# Walking along an enzyme's edge: a small binder against a hydroxysteroid dehydrogenase

## The two sequences and the site

The target is a 7-alpha-hydroxysteroid dehydrogenase from Bacteroidota, possibly a single domain of it. Enzymes of this kind act on bile acids.

Target sequence: MEESGYGSIVNITSMSSVDKEAAMSIYSSSKAALNHMAANLAYDFGPMGVRVNCVGTGATRTAALASVLTPEMEERMLRHTPLQRLGEVDDVARAVLFLASPAASWISGQVIFVNGGGRQTLD

Starting binder, 72 residues: PRVIERRFRNFREASEFIKELHRRGGKILAVEIRDEDGDVITVMRFDKGAPFPRPNFPGDEPVTARIVLEEN

Every structure and every change in binding described here is a computed prediction, not a laboratory measurement.

The site centers on a target strand, residues 7 to 13. The binder's third strand lies alongside it, with predicted backbone hydrogen bonds from the binder's Ile41, Val43 and Arg45 to the target's Ile12, Val10 and Ser8. Binder loops on either side reach other surfaces: Asp39 meets the target's Thr62 and Ala63, while Pro51 and Pro53 meet Met48 and Phe45. Each variant below is built on the best design so far.

## The pairing strand and the loops beside it

The first variant combines D39E and V43A. In the starting design, Asp39 rests on the target's Thr62 and Ala63, and its side chain hydrogen-bonds to the backbone of Ala63 and Ala64. Val43 pairs with Val10 through its backbone and touches Val96 with its side chain. The variant's predicted binding falls far short of the starting design, which stays in place. The model finds no reliable placement for the binder, so there are no new contacts to read. Alanine's smaller side chain probably gives up some of the hydrophobic contact at Val96, though the pair doesn't isolate that effect.

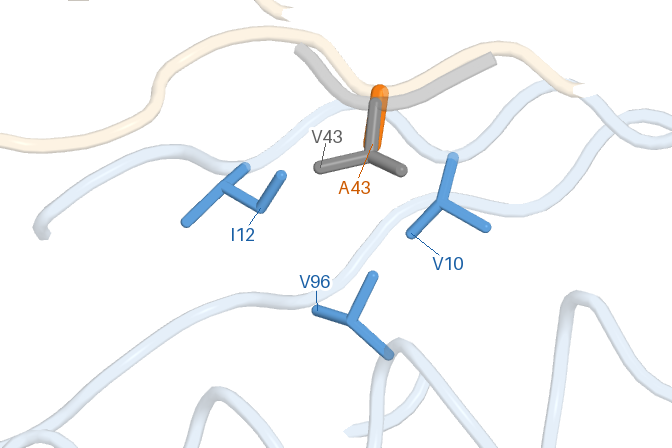
Close-up of V43A, with the old side chain in gray, the new one in orange, and the target's Val10, Ile12 and Val96 in blue. Each close-up shows one of several predicted models, with close polar atoms joined by dashes; a bond that most other predictions lack is treated as absent in the text.

Next, D39E returns, now with P51K. Pro51 sits in a loop against the target's Met48. The predicted effect on binding is favorable, and both substitutions are carried forward. Glu39 still touches Thr62 but loses its contacts with Ala63 and Ala64; Lys51 keeps hold of Met48. Elsewhere, Val40 and Phe57 lose their contacts with Ile12 and Asn11. The contacts therefore don't explain the gain.

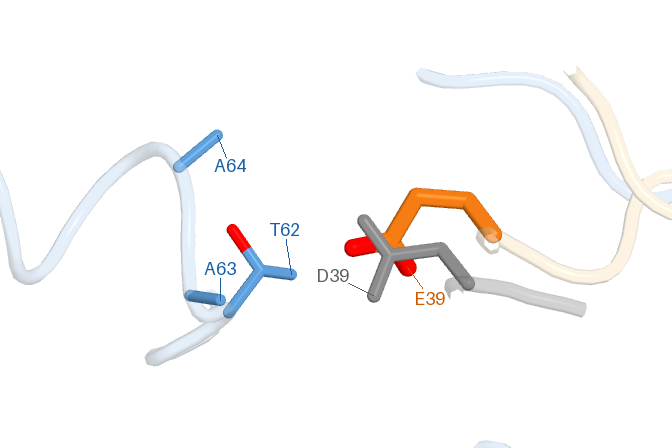
Close-up of D39E beside the target's Thr62, Ala63 and Ala64.

T42V and A50L come together. Thr42, on the strand, hydrogen-bonds to the target's Asn11, and Ala50, in the following loop, rests on Tyr6. Binding is evaluated for the pair, which is predicted to hurt it badly, so the best design so far is unchanged. The binder's position is no longer modelled with confidence. One likely factor is that valine's side chain can't hydrogen-bond to Asn11.

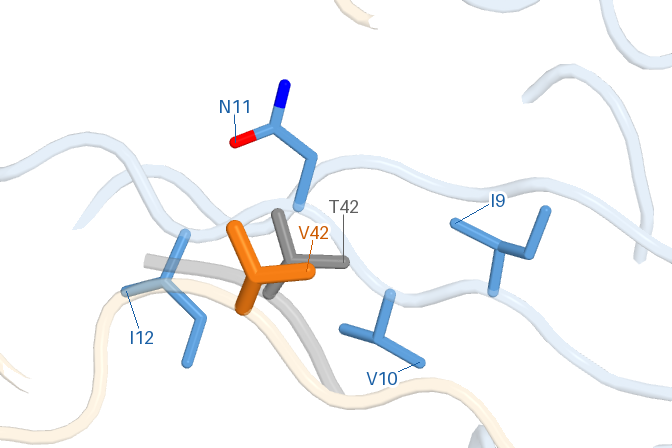
Close-up of T42V beside the target's Ile9, Val10, Asn11 and Ile12.

The next variant joins D47F to A50L. Asp47 pairs with the target's Tyr6 through its backbone and also packs against it; Ala50 touches the same tyrosine. Looking at this pair, the predicted verdict is strongly unfavorable, and neither substitution is kept. No dependable contacts emerge. Both changes add bulk near Tyr6, and that may be more than the space allows.

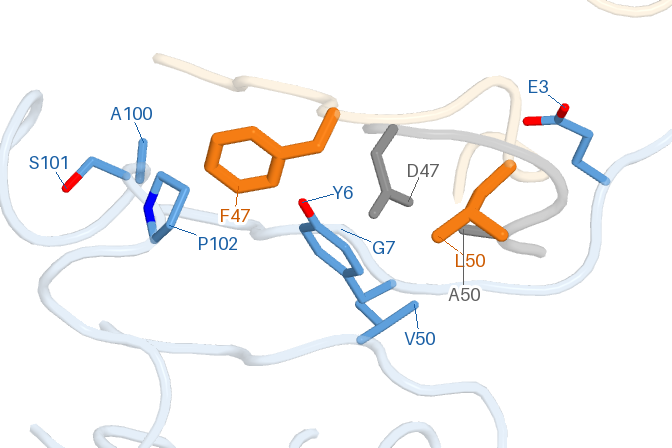
Close-up of D47F and A50L, with the target's Glu3, Tyr6, Gly7, Val50, Ala100, Ser101 and Pro102.

I41F is tried with K51V. Ile41 pairs with Ile12 through its backbone, and Lys51 lies against Met48. The variant's predicted binding is far below that of the best design so far, which remains the parent. The modelled pose is too uncertain to show what Phe41 or Val51 touches. Phenylalanine is bulkier than isoleucine, and valine lacks lysine's length and charge; either could matter.

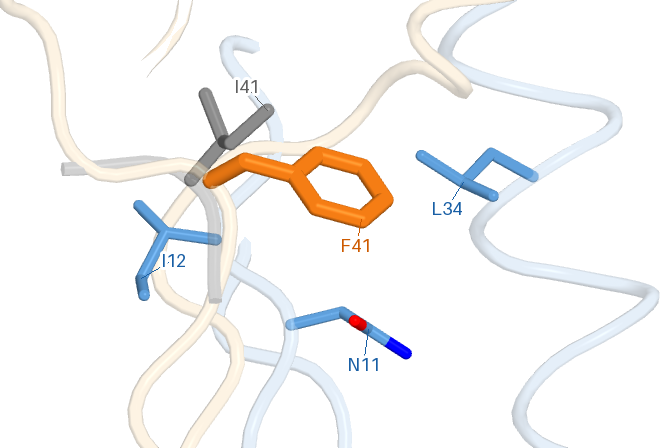
Close-up of I41F laid onto the earlier design's pose, with the target's Asn11, Ile12 and Leu34.

## The proline loop, the acidic loop and the lysines

D35Y and P53M change two loops. Asp35 has no steady contact with the target, while Pro53 sits against Phe45. The predicted effect on binding is strongly detrimental, so both residues revert. With no trustworthy pose, the new contacts are unknown. Methionine is more flexible than proline, which may loosen this loop, but D35Y could also contribute.

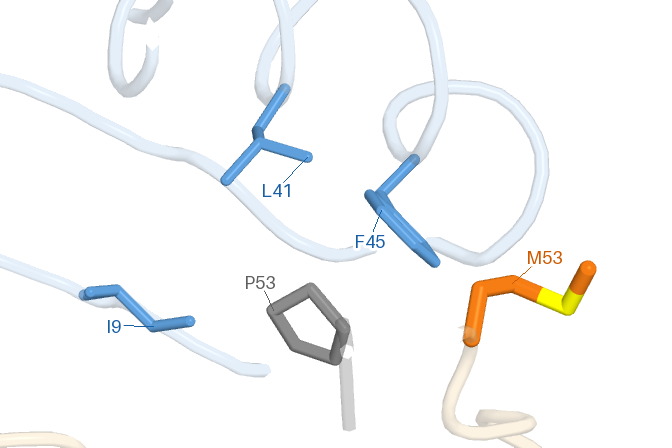
Close-up of P53M laid onto the earlier design's pose, with the target's Ile9, Leu41 and Phe45.

E39N is paired with E61Q. Glu39 touches Thr62; Glu61 has no steady contact with the target. Binding is evaluated for the two together, and the prediction is a large loss, leaving the best design so far as it was. Asn39 no longer holds Thr62, and Gln61 is as detached as Glu61 was. Asparagine is shorter than glutamate and uncharged, which probably explains the lost contact.

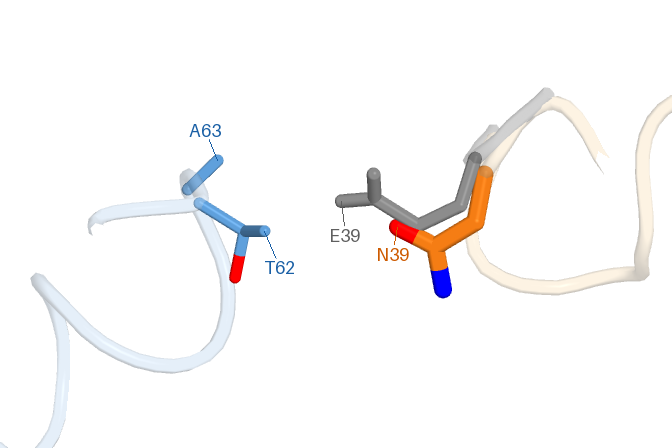
Close-up of E39N beside the target's Thr62 and Ala63.

E39K now appears with T42E. The old residues are Glu39, against Thr62, and Thr42, hydrogen-bonded to Asn11. Looking at these two, the predicted binding verdict is heavily unfavorable, and they are dropped. The model can't settle the binder on the site. Lysine reverses the charge at position 39, and glutamate brings size and charge to position 42, so either may be at fault.

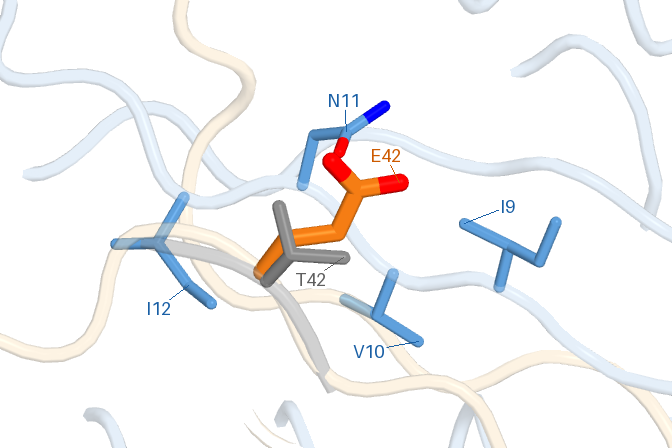
Close-up of T42E laid onto the earlier design's pose, with the target's Ile9, Val10, Asn11 and Ile12.

K48D and K51S alter both lysines of the loop after the strand. Lys48 packs against the target's Glu3 and pairs with Gly5 through its backbone; Lys51 covers Met48. The variant is predicted to bind far more weakly than the best design so far, which carries on unchanged. Its interface can't be read with confidence. Asp48 would place a negative charge near Glu3, so repulsion is a plausible cause, though Ser51 also gives up lysine's reach.

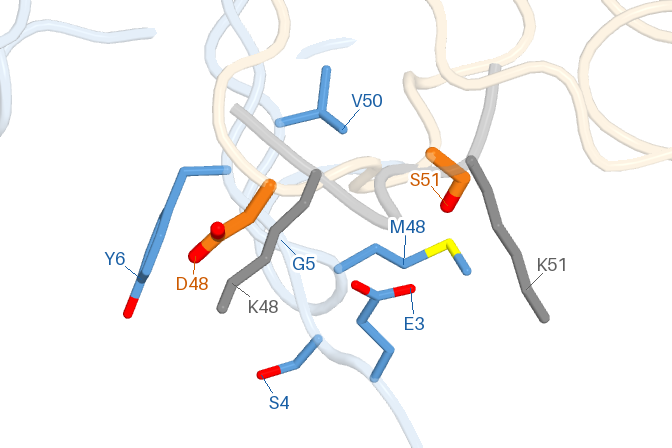
Close-up of K48D and K51S laid onto the earlier design's pose, with the target's Glu3, Ser4, Gly5, Tyr6, Met48 and Val50.

## The later loop and its neighbors

F52V and N56V fall in the loop that follows. Neither Phe52 nor Asn56 has a steady contact with the target. The predicted effect of the pair on binding is favorable, and both become part of the best design so far. Val52 still touches nothing, but Val56 packs against Leu41 and its backbone hydrogen-bonds to Asn11. Val40 and Phe57 regain Ile12 and Asn11, and Asp47 now reaches Gly5. A hydrophobic side chain beside Leu41 probably helps, although F52V can't be ruled out as a contributor.

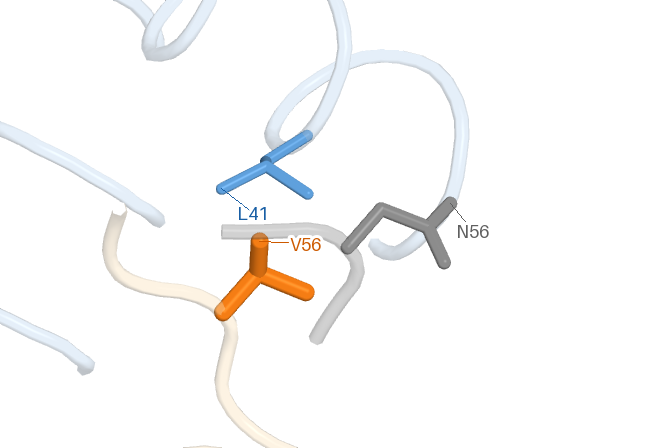
Close-up of N56V, with the old binder laid onto the new pose, beside the target's Leu41.

E39A is combined with K48D. Glu39 touches Thr62, while Lys48 now makes only loose contact with Glu3, Ser4 and Gly5. Binding is evaluated for this pair, which is predicted to harm it severely; the parent design stands. No firm pose is available. Alanine removes the acid at position 39, and aspartate again puts a negative charge near Glu3, so both are suspects.

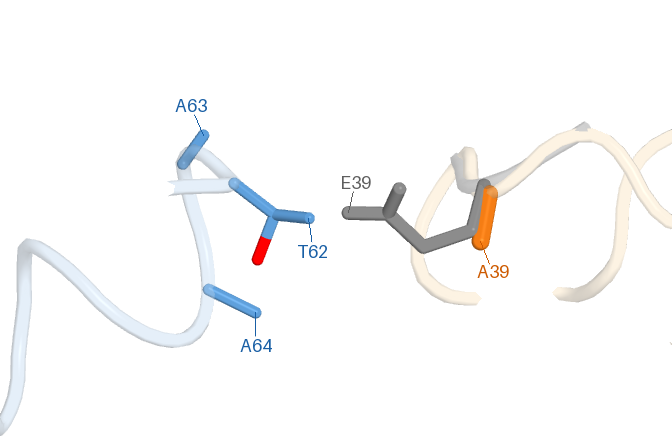
Close-up of E39A laid onto the earlier design's pose, with the target's Thr62, Ala63 and Ala64.

F46V and R54I come next. Phe46, on the strand, packs against the target's Gly7, and Arg54 only grazes Phe45. Looking at the two, the predicted binding verdict is very unfavorable, and both are set aside. The new contacts are unresolved. Valine is much smaller than phenylalanine and may cover Gly7 poorly, but R54I also removes a charge.

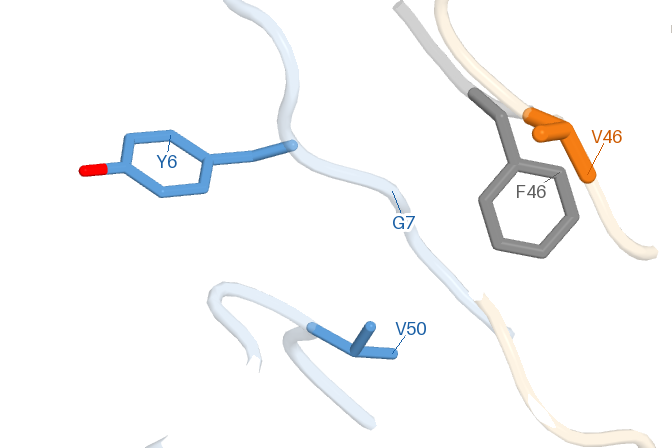
Close-up of F46V beside the target's Tyr6, Gly7 and Val50.

A50L returns with F57Y. Ala50 now touches Gly5, and Phe57 packs against Asn11 and Ile12. The variant's predicted binding is worse than that of the best design so far, which is retained. Leu50 makes only slight contact with Glu3, and Asp47 loses Gly5. Tyr57 stays on Asn11, and its side chain hydrogen-bonds to the backbone of Ile12. The larger leucine may disturb the fit near Gly5.

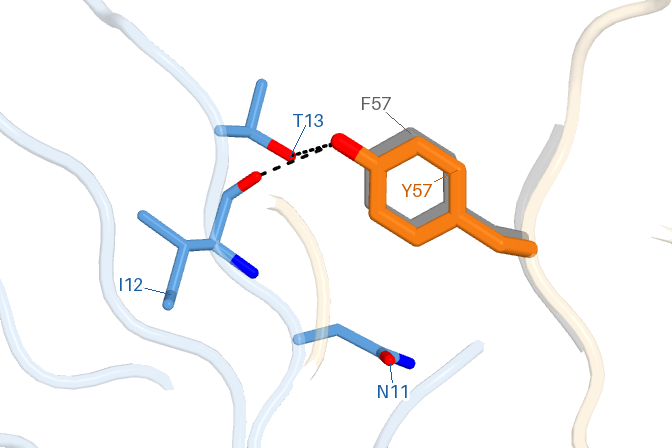
Close-up of F57Y beside the target's Asn11, Ile12 and Thr13.

F57Y is then tested with V56L. Val56 packs against Leu41 and hydrogen-bonds through its backbone to Asn11; Phe57 is placed as before. The predicted effect on binding is neutral, and the parent is kept. Leu56 holds Leu41 but loses the bond to Asn11. Tyr57 keeps Asn11 and hydrogen-bonds to the backbone of Ile12 and to Thr13, while Arg45 loses Ala100. These gains and losses may roughly cancel. Because F57Y is tolerated here, suspicion in the previous variant shifts toward A50L.

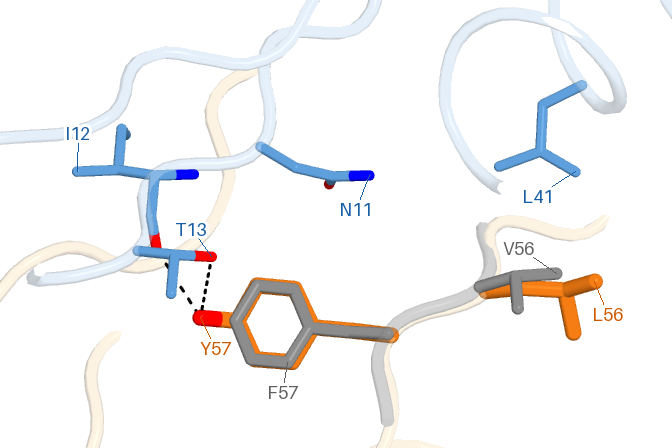
Close-up of V56L and F57Y beside the target's Asn11, Ile12, Thr13 and Leu41.

## The strand again, and the turn after it

T42M is joined by A50L. Thr42 hydrogen-bonds to Asn11, and Ala50 touches Gly5. Binding is evaluated for the pair, and a severe loss is predicted, so neither is adopted. The computed placement is unreliable. Like valine, methionine can't replace threonine's hydrogen bond, but A50L again clouds the reading.

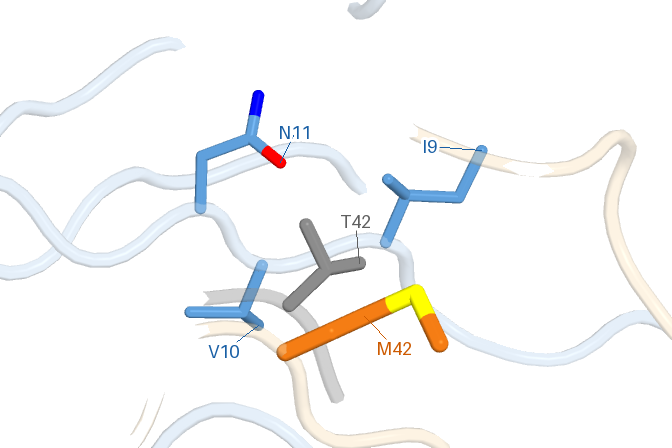
Close-up of T42M beside the target's Ile9, Val10 and Asn11.

I41M is tried with K48Q. Ile41 uses its backbone to pair with Ile12, and Lys48 lies loosely by Glu3, Ser4 and Gly5. Looking at this pair, the predicted binding verdict is neutral, and the best design so far stays. Met41 keeps the backbone pairing, and Gln48 remains loosely near Ser4 and Gly5. Unlike aspartate, glutamine brings no negative charge toward Glu3, which may be why it is tolerated.

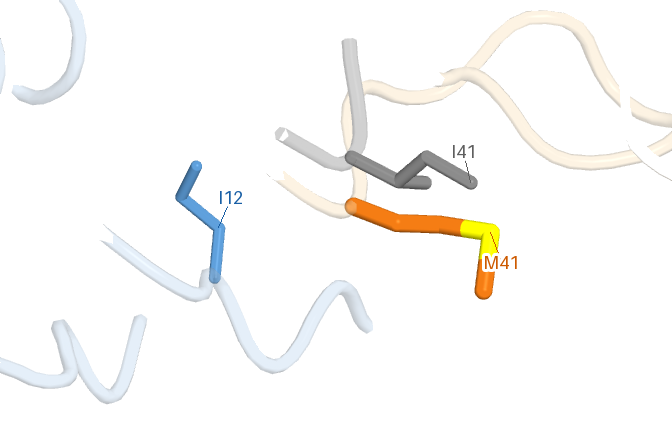
Close-up of I41M beside the target's Ile12.

V40D and V43Y change two neighboring valines. Val40 packs against Ile12; Val43 pairs with Val10 and touches Val96. The variant's predicted binding is far poorer than that of the best design so far, which is unaffected. Nothing certain can be said of the new contacts. Aspartate is a poor match for hydrophobic Ile12, and tyrosine may be too large beside Val96.

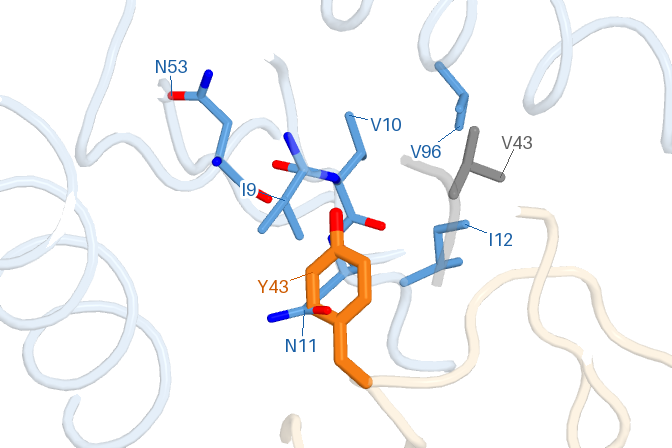
Close-up of V43Y laid onto the earlier design's pose, with the target's Ile9, Val10, Asn11, Ile12, Asn53 and Val96.

D47N is paired with A50L. Asp47 touches Gly5 and Tyr6 and pairs with Tyr6 through its backbone, while Ala50 rests on Gly5. The predicted effect on binding is markedly detrimental, and both are discarded. Asn47 keeps Tyr6 but loses Gly5, and Leu50 finds no steady contact. Farther away, Arg45 loses Ala100, Pro53 loses Val50, and Val56 loses its backbone bond to Asn11. Leucine's extra bulk may contribute, as may the loss of aspartate's charge.

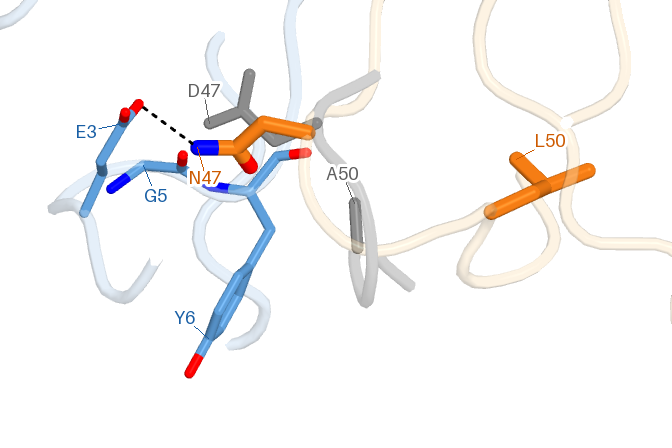
Close-up of D47N and A50L beside the target's Glu3, Gly5 and Tyr6.

I41M returns with G49R. Ile41 pairs with Ile12 as before, and Gly49 lies loosely near Glu3 and Gly5. Binding is evaluated for the two, which are predicted to weaken it greatly, so the parent design is kept. The model gives no secure pose. Since I41M was tolerated with K48Q, the large, charged arginine replacing glycine is the likelier problem.

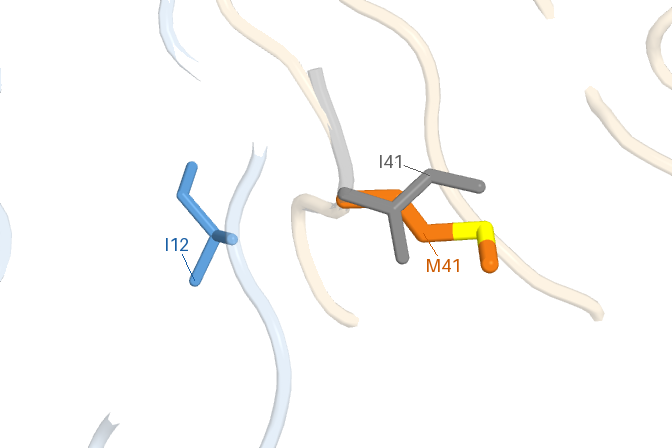
Close-up of I41M laid onto the earlier design's pose, beside the target's Ile12.

## The resulting design

The best design overall carries D39E, P51K, F52V and N56V, and its predicted binding is far better than the starting design's.

Final binder: PRVIERRFRNFREASEFIKELHRRGGKILAVEIRDEDGEVITVMRFDKGAKVPRPVFPGDEPVTARIVLEEN

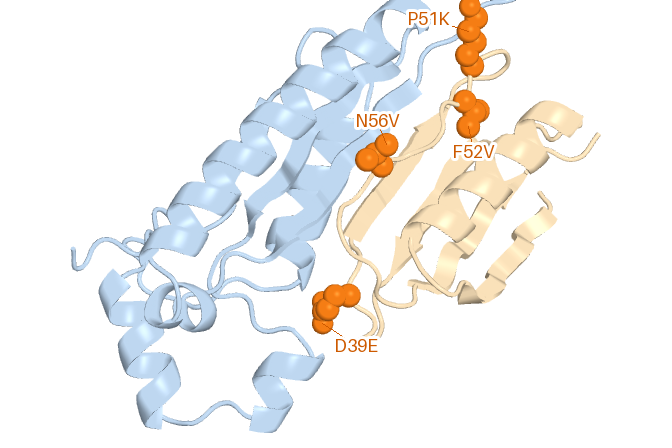
The whole final complex, with the target in pale blue, the binder in pale orange, and the side chains that differ from the start as orange spheres.

## What this target wants from a binder

The predictions favor a strand that pairs with the target's residues 8 to 12. At position 41 the backbone does the recorded work, and methionine can stand in for isoleucine. Position 42 favors threonine, small and able to hydrogen-bond to Asn11; valine, methionine and glutamate all appear in failing pairs. Position 43 favors valine beside Val96, since alanine and tyrosine both sit in poor variants. Phe46 and Pro53 also look worth keeping, each on the evidence of one paired test.

Around the strand, position 39 favors an acid near Thr62: asparagine, lysine and alanine all coincide with large predicted losses. Asp47 is best left alone, though both of its replacements came with A50L. Position 50 favors small alanine, because leucine accompanies a loss every time it appears. Avoid a negative charge at position 48, near Glu3, and be wary of replacing Gly49. Lysine suits position 51, against Met48, better than valine or serine appears to, though partners blur that comparison.

In the later loop, position 56 favors a hydrophobic side chain against Leu41, either valine or leucine, and position 57 an aromatic one, either phenylalanine or tyrosine. Nearly all these substitutions were tested in pairs, so treat each preference as a strong hint, not a proven rule.